Researcher: The target is a cupin domain-containing protein, with this sequence: MDISKNGTRPSNPGPDDFFTGTVRIDPLFNNDDPARTSGASVTFEPKARTAWHTHPYGQTLIVTAGSGLVQREGGPIEAINPGDVVWFPPEEKHWHGAGPDTAMTHIAVQEKAEDGPVTWMEKVTDAQYEGRE

The starting minibinder is: HNLENSEAAKIFKKFKKAVKKLRKKLKKGKITLAELLKALEKYLKAFEELKEKIANGETPNPDEGYYYWEYEQYAKNVYRRLQKEAQ

The two are predicted to dock like this:
Amino acid sequence: MDISKNGTRPSNPGPDDFFTGTVRIDPLFNNDDPARTSGASVTFEPKARTAWHTHPYGQTLIVTAGSGLVQREGGPIEAINPGDVVWFPPEEKHWHGAGPDTAMTHIAVQEKAEDGPVTWMEKVTDAQYEGRE
Amino acid sequence: HNLENSEAAKIFKKFKKAVKKLRKKLKKGKITLAELLKALEKYLKAFEELKEKIANGETPNPDEGYYYWEYEQYAKNVYRRLQKEAQ
Repeated sequence: MDISKNGTRPSNPGPDDFFTGTVRIDPLFNNDDPARTSGASVTFEPKARTAWHTHPYGQTLIVTAGSGLVQREGGPIEAINPGDVVWFPPEEKHWHGAGPDTAMTHIAVQEKAEDGPVTWMEKVTDAQYEGRE
Repeated sequence: HNLENSEAAKIFKKFKKAVKKLRKKLKKGKITLAELLKALEKYLKAFEELKEKIANGETPNPDEGYYYWEYEQYAKNVYRRLQKEAQ
């Protein structure tokens, strides 16, 4: 049994390559083989969001603070709030982030594949974010 | 883009190429699994050295902490799986 104390883990900005706006990534865990789960707490400033991406084994979000937005490819933009749990199936192209006026924090949990946990794709444009495309 | 300038991404790319090349040599009987594991240790050492640089604020790429977190955990897991195969 291992206890990882709060305040002892590094904190990273979300890279401009994979995020729009200001994002803070706080790693929580990376379980060793035979487990494959990894997780982070991610905080988005208003309007900040991920690029479009997929996860080979899917992704779970647990919203802990603020007000967020999610969208799958070909679907509507949907609001998410604290206590909401989002499941993105394997290989479902999606994005997530904060709404326009409020920061948002969620825990993200995914499983590591041989090539990594995520496939990053194109940025979400302002037009897409605002629902105009 | 900061990914193109990431030291972690460069180490990981070299690590993946090395694993692929060394597995082919292993399959052909040109090296042992112990020799394969030893050849990969330099990449794990490179990640440890990069971790120190990030902790000391010595990396010019502002996103290096994220790339380190992403790529180091994958490389370490691949190495550990190979170690288990050696047992």

Modeller: The structures, and the effect of each change on binding, are computed rather than measured.

Researcher: What does Y67F+R81M do to the binder?

Modeller: Its Y67 rests on the target's P15 and F18 and hydrogen-bonds to D17, while its R81 forms a salt bridge with target D33. The design is predicted to bind worse, so the start remains the current lead. No reliable bound structure emerges. Each change removes a polar group facing an aspartate, and either could be responsible.

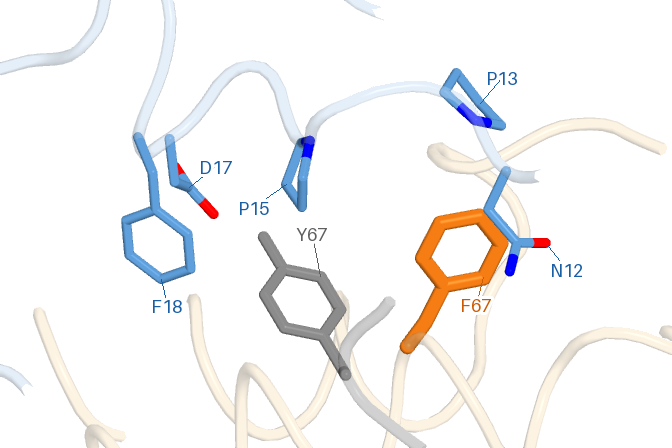
Binder change Y67F near target P15, D17 and F18, with the old side chain gray, the new one orange and target residues blue. Each close-up shows one of several predicted models, with close polar atoms joined by dashes; the text counts only contacts that most of the models share.

Researcher: Binder Y74 lies against target G116. What about Y74T?

Modeller: It is predicted to strengthen binding and becomes the current lead. Threonine still touches G116, and binder L3 gains packing against target D17. A smaller side chain probably fits more easily beside the G116 loop.

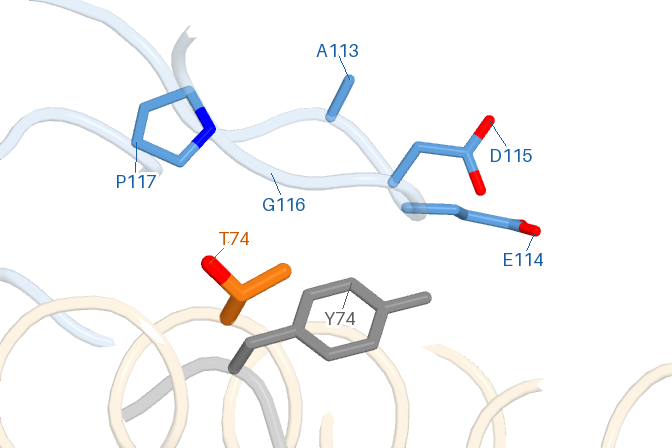
Y74T beside the target's A113 to P117.

Researcher: And E70I+N77K? Binder E70 grazes target P117, V118 and W120, and binder N77 touches target K112.

Modeller: That is a predicted loss, so neither change stays. I70 meets P117, and K77 keeps K112 while pairing with target D33. Elsewhere, the salt bridge from binder R23 to target E114 disappears, along with some packing by binder L3 and R81, which may outweigh the gains.

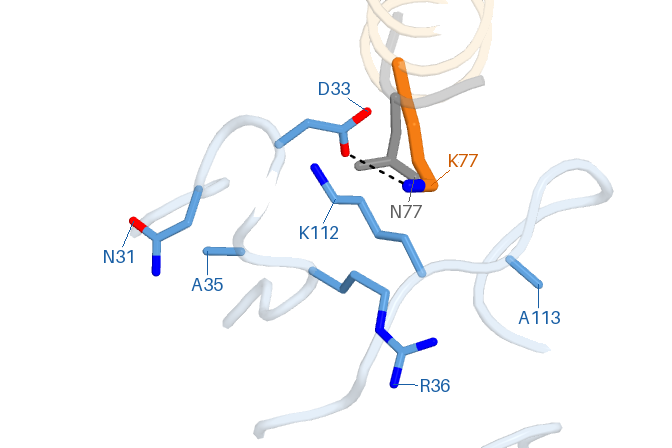
N77K with target D33, A35 and K112.

Researcher: Binder H1 brushes target D17, and binder D63 sits in a loop against target P15. How does H1S+D63Y fare?

Modeller: It is predicted to bind far better and takes over as the current lead. S1 still only brushes D17, but Y63 spreads across target P13, G14, P15 and D16, and binder N2 gains a hydrogen bond to D16. A ring covering this proline-rich stretch is the likely benefit, though the two changes are not separated.

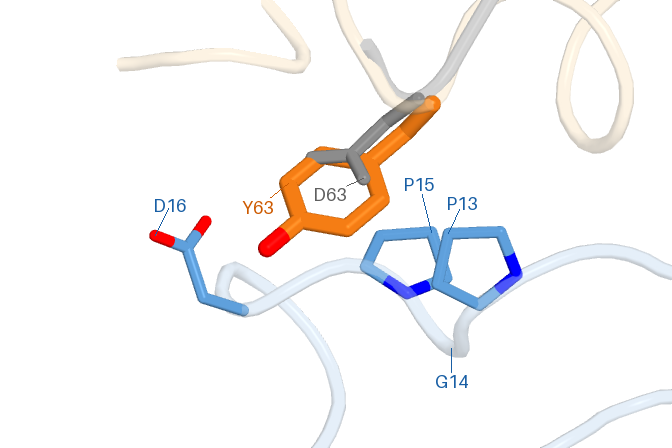
D63Y alongside target P13, G14, P15 and D16.

Researcher: What about K84R, where the binder's lysine forms a salt bridge with target D33?

Modeller: The result is a better predicted binder, and R84 is carried forward. The salt bridge persists, and binder Q73 now touches target K112. Arginine's broad charged group may engage the aspartate more readily.

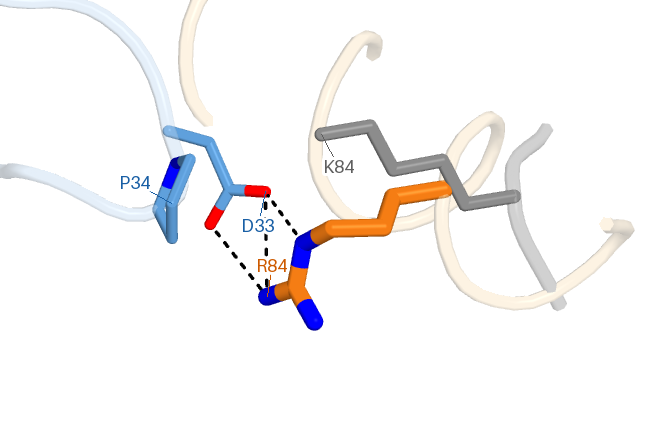
K84R near target D33 and P34.

Researcher: Binder Y67 still contacts target P15, D17 and F18. What happens with Y67M?

Modeller: It is predicted to weaken binding greatly, and the current lead stands. Methionine only skims F18, losing the P15 contact and the hydrogen bond to D17. The site appears to favor a ring for packing combined with a hydroxyl for the aspartate.

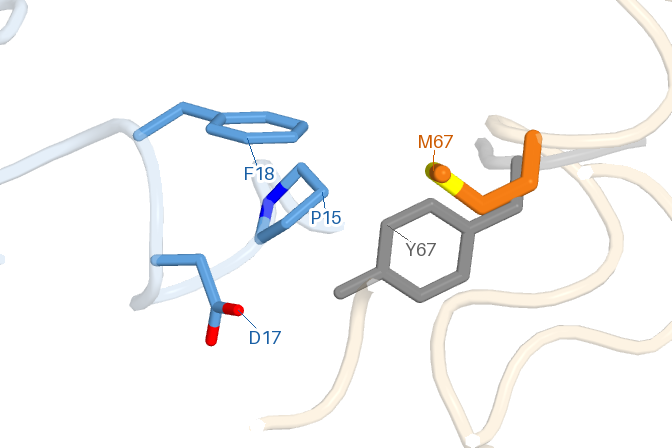
Y67M with target P15, D17 and F18.

Researcher: Binder N2 hydrogen-bonds to target D16, and binder Y66 nestles against target P15, F18 and I25. What about N2D+Y66K?

Modeller: The predicted loss is large, so both are dropped. The binder cannot be placed with confidence. Aspartate might repel D16, and lysine would bring a charge into a nonpolar patch, but their effects cannot be told apart.

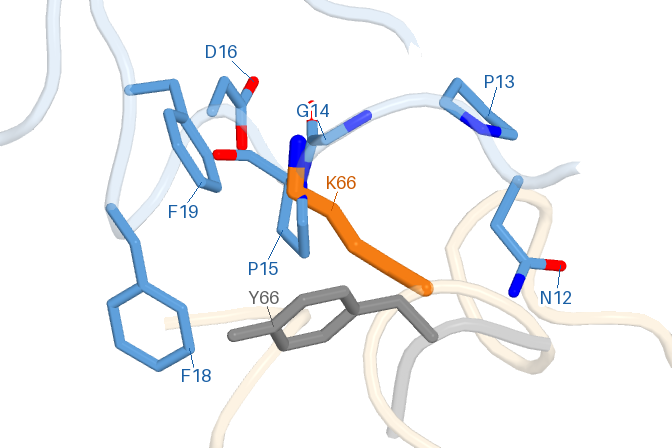
Y66K laid onto the earlier design's pose, near target N12, P15 and F18.

Researcher: And Y66H alone, facing the same target P15, F18 and I25?

Modeller: It is a far poorer predicted binder, so tyrosine stays. There is no dependable structure to inspect, but histidine is smaller and more polar, and probably covers that patch poorly.

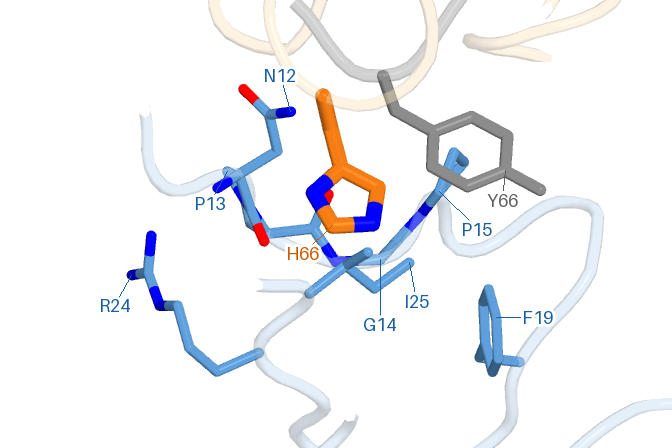
Y66H superimposed on the earlier design's pose, with target N12, P15 and I25.

Researcher: Binder L3 touches target F18 and bonds through its backbone to D17, while binder Y63 covers target P13 to D16. What does L3Y+Y63R give?

Modeller: A design predicted to bind far worse, which is set aside. Its placement is uncertain. Tyrosine could crowd the leucine's site, or arginine could be a poor substitute for a ring against prolines.

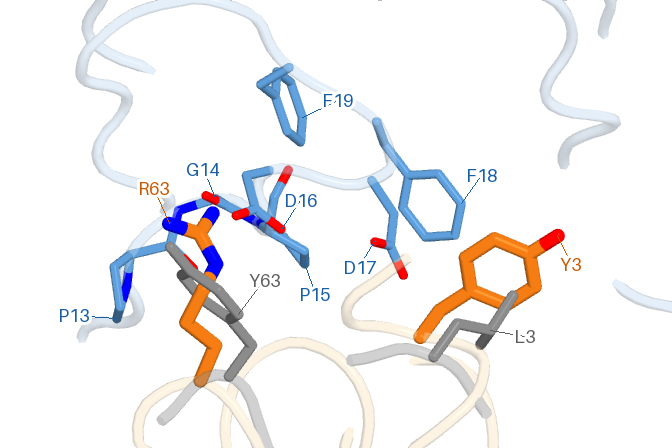
L3Y+Y63R laid onto the earlier design's pose, beside target P13 to F19.

Researcher: What about Y67M+E70W? Binder Y67 engages target P15, D17 and F18, and binder E70 leans on target P117.

Modeller: This is a large predicted loss, leaving the current lead unchanged. No trustworthy complex results. Y67M is already very costly alone, so we learn little about tryptophan except that it does not compensate.

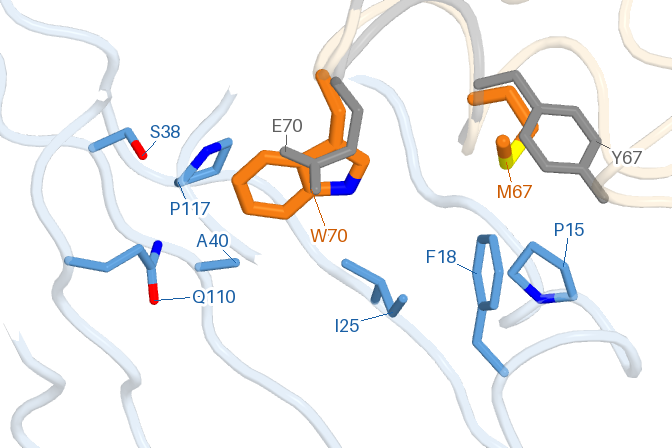
Y67M+E70W overlaid on the earlier design's pose, with target P15, F18, I25 and P117.

Researcher: Binder F12, in the first helix, touches target D115, and binder Q73, in the third, touches target N30 and K112. How about F12Y+Q73G?

Modeller: The pair is predicted to bind better and becomes the current lead. Y12 only grazes target E114 to G116, and G73 hardly reaches N30 and K112. The salt bridge to target D32 passes from binder R80 to binder K76. These contacts do not clearly explain the gain, and neither change can take sole credit.

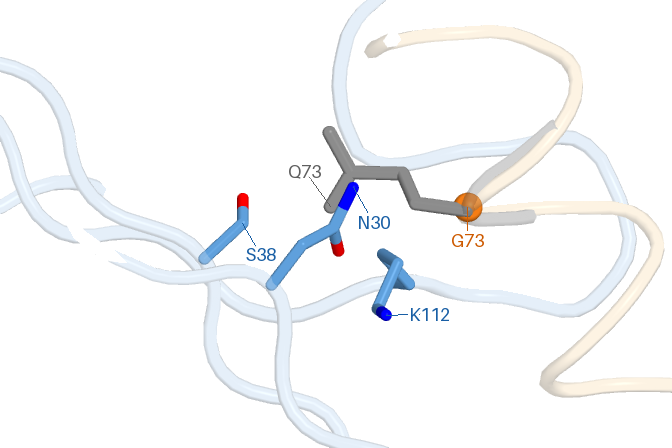
Q73G near target N30, S38 and K112.

Researcher: And N2E+Y63V, with binder N2 bonded to target D16 and binder Y63 lying along target P13 to D16?

Modeller: Together they are predicted to weaken binding, and neither is kept. E2 hydrogen-bonds to the backbone of target D16 and D17 but brings its negative charge close to theirs. V63 reaches only P13 and P15, and binder L3 and Y66 lose touch with target F18. Repulsion and thinner packing may both contribute.

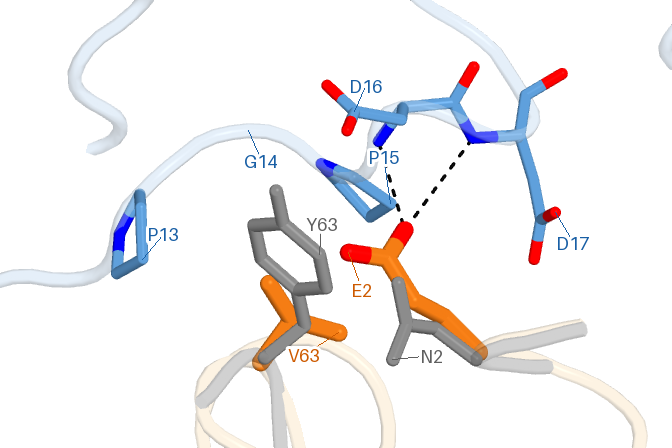
N2E+Y63V beside target P13 to D17.

Researcher: Binder L3 contacts target D17 and F18, and binder Y66 contacts target N12, P15, F18 and I25. What does L3I+Y66F do?

Modeller: It makes a far poorer predicted binder, so the current lead holds. Without a reliable arrangement, the contacts offer no explanation. Isoleucine's branching near the backbone might disturb the bond to D17, or the tyrosine hydroxyl might matter.

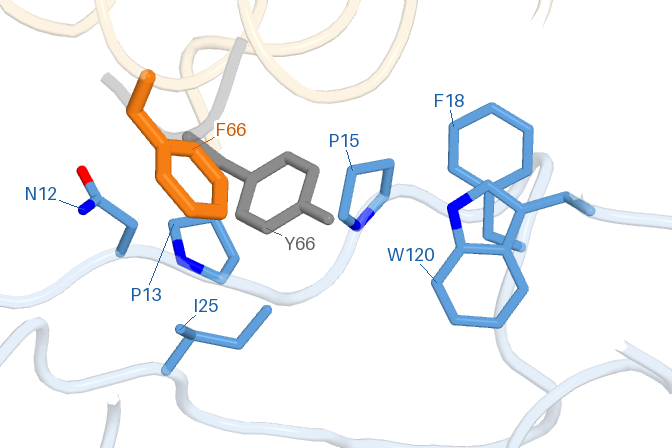
Y66F among target N12, P15, F18 and I25.

Researcher: What about Y63R+T74Y? Binder Y63 spans target P13 to D16, and binder T74 sits against target G116.

Modeller: It is predicted to bind far worse and is not retained. R63 touches P13 and P15 and bonds to the G14 backbone, but binder N2 loses its bond to D16. Y74 reaches target K112, A113, G116 and P117, while binder Y66 loses target N12 and binder W69 loses target S38. Bulk at 74 may displace the helix, consistent with the earlier Y74T result, though R63 could share the blame.

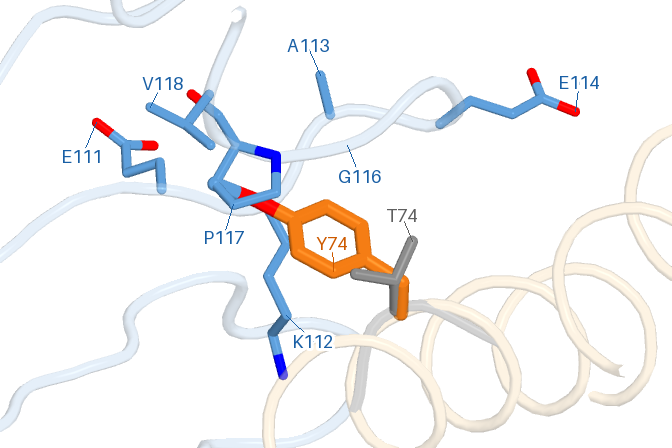
T74Y with target K112, A113, G116 and P117.

Researcher: Binder Y71 makes only glancing contact with target F18. What happens with Y71F?

Modeller: Predicted binding is about the same, and the current lead keeps tyrosine. Phenylalanine has no lasting contact with the target. Some contacts shift elsewhere, but the hydroxyl seems to contribute little.

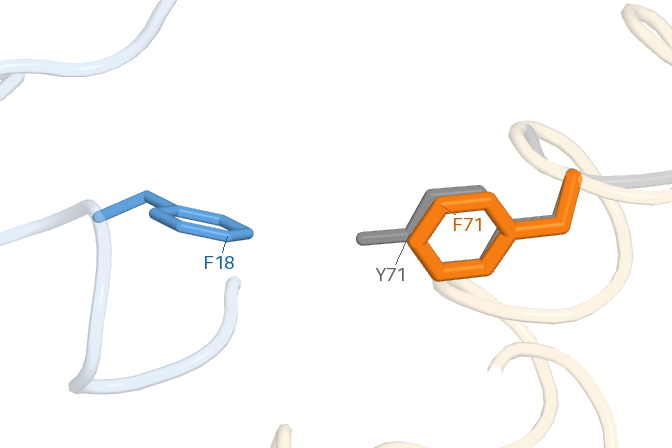
Y71F beside target F18.

Researcher: And T74E+R80K, where binder T74 touches target G116 and binder R80 rests on target D32?

Modeller: That brings a large predicted loss, and both changes are discarded. K80 still touches D32, while E74 shifts to target K112 and P117. Binder L3, Y66 and W69 each lose some packing. Glutamate may be too long or too acidic for a loop carrying target E114 and D115, but its effect is not isolated.

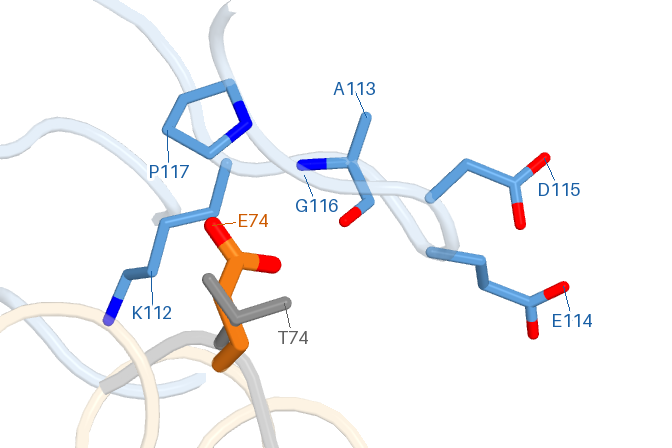
T74E beside the target's K112 to P117.

Researcher: Binder W69 lies over target P27, N30, S38 and G39, with its backbone bonded to N30. How does W69F compare?

Modeller: It leaves predicted binding roughly unchanged, so tryptophan remains. Phenylalanine touches target P27, F29 and N30 and preserves the backbone bond. A smaller aromatic ring seems sufficient on these strands.

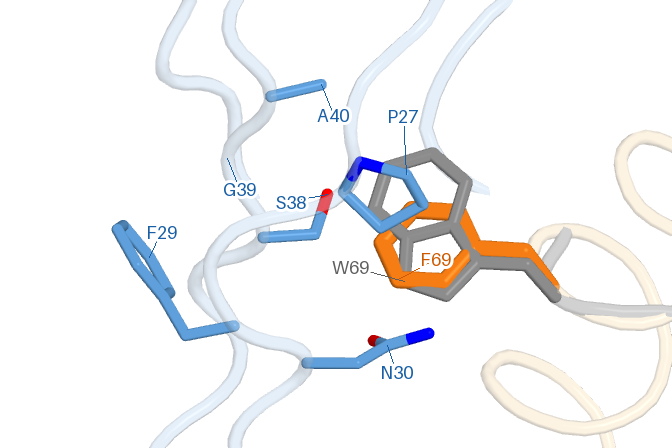
W69F with target P27, F29, N30 and S38.

Researcher: Which design comes out best overall?

Modeller: The one carrying H1S+F12Y+D63Y+Q73G+Y74T+K84R, which is predicted to bind far better than the start, with a confidently modelled interface. Its sequence is: SNLENSEAAKIYKKFKKAVKKLRKKLKKGKITLAELLKALEKYLKAFEELKEKIANGETPNPYEGYYYWEYEGTAKNVYRRLQREAQ

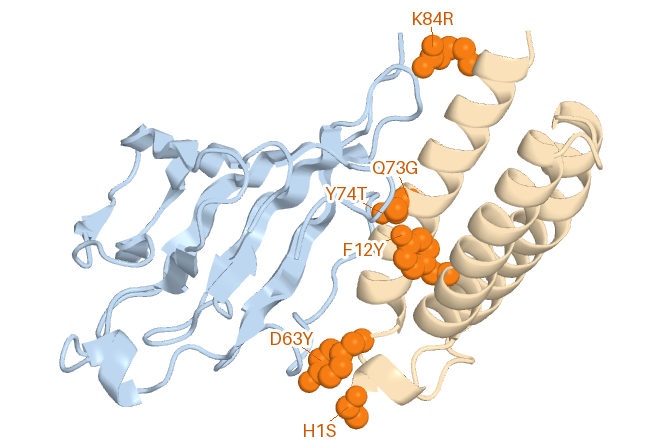
The whole final complex, with the target pale blue, the binder pale orange and side chains that differ from the start as orange spheres.

Researcher: So what does this target want from a binder?

Modeller: The predictions favor tyrosines at binder positions 63, 66 and 67, covering the target loop from N12 to F18. Single changes support Y66 and Y67, whereas the case for Y63 rests on paired changes. Binder N2 and the backbone of L3 add hydrogen bonds to target D16 and D17.

Along the binder's third helix, either tryptophan or phenylalanine suits position 69, and compact threonine suits 74. Positive side chains meet the target's acids: binder K76 pairs with target D32, binder R23 and R81 with target E114, and binder position 84 with target D33, where arginine is favored over lysine.

The predictions argue against replacing those three tyrosines or putting a bulky ring at 74 and, less certainly, against acidic residues at 2 or 74. New local contacts may not pay off when they come with looser packing around target P15 and F18.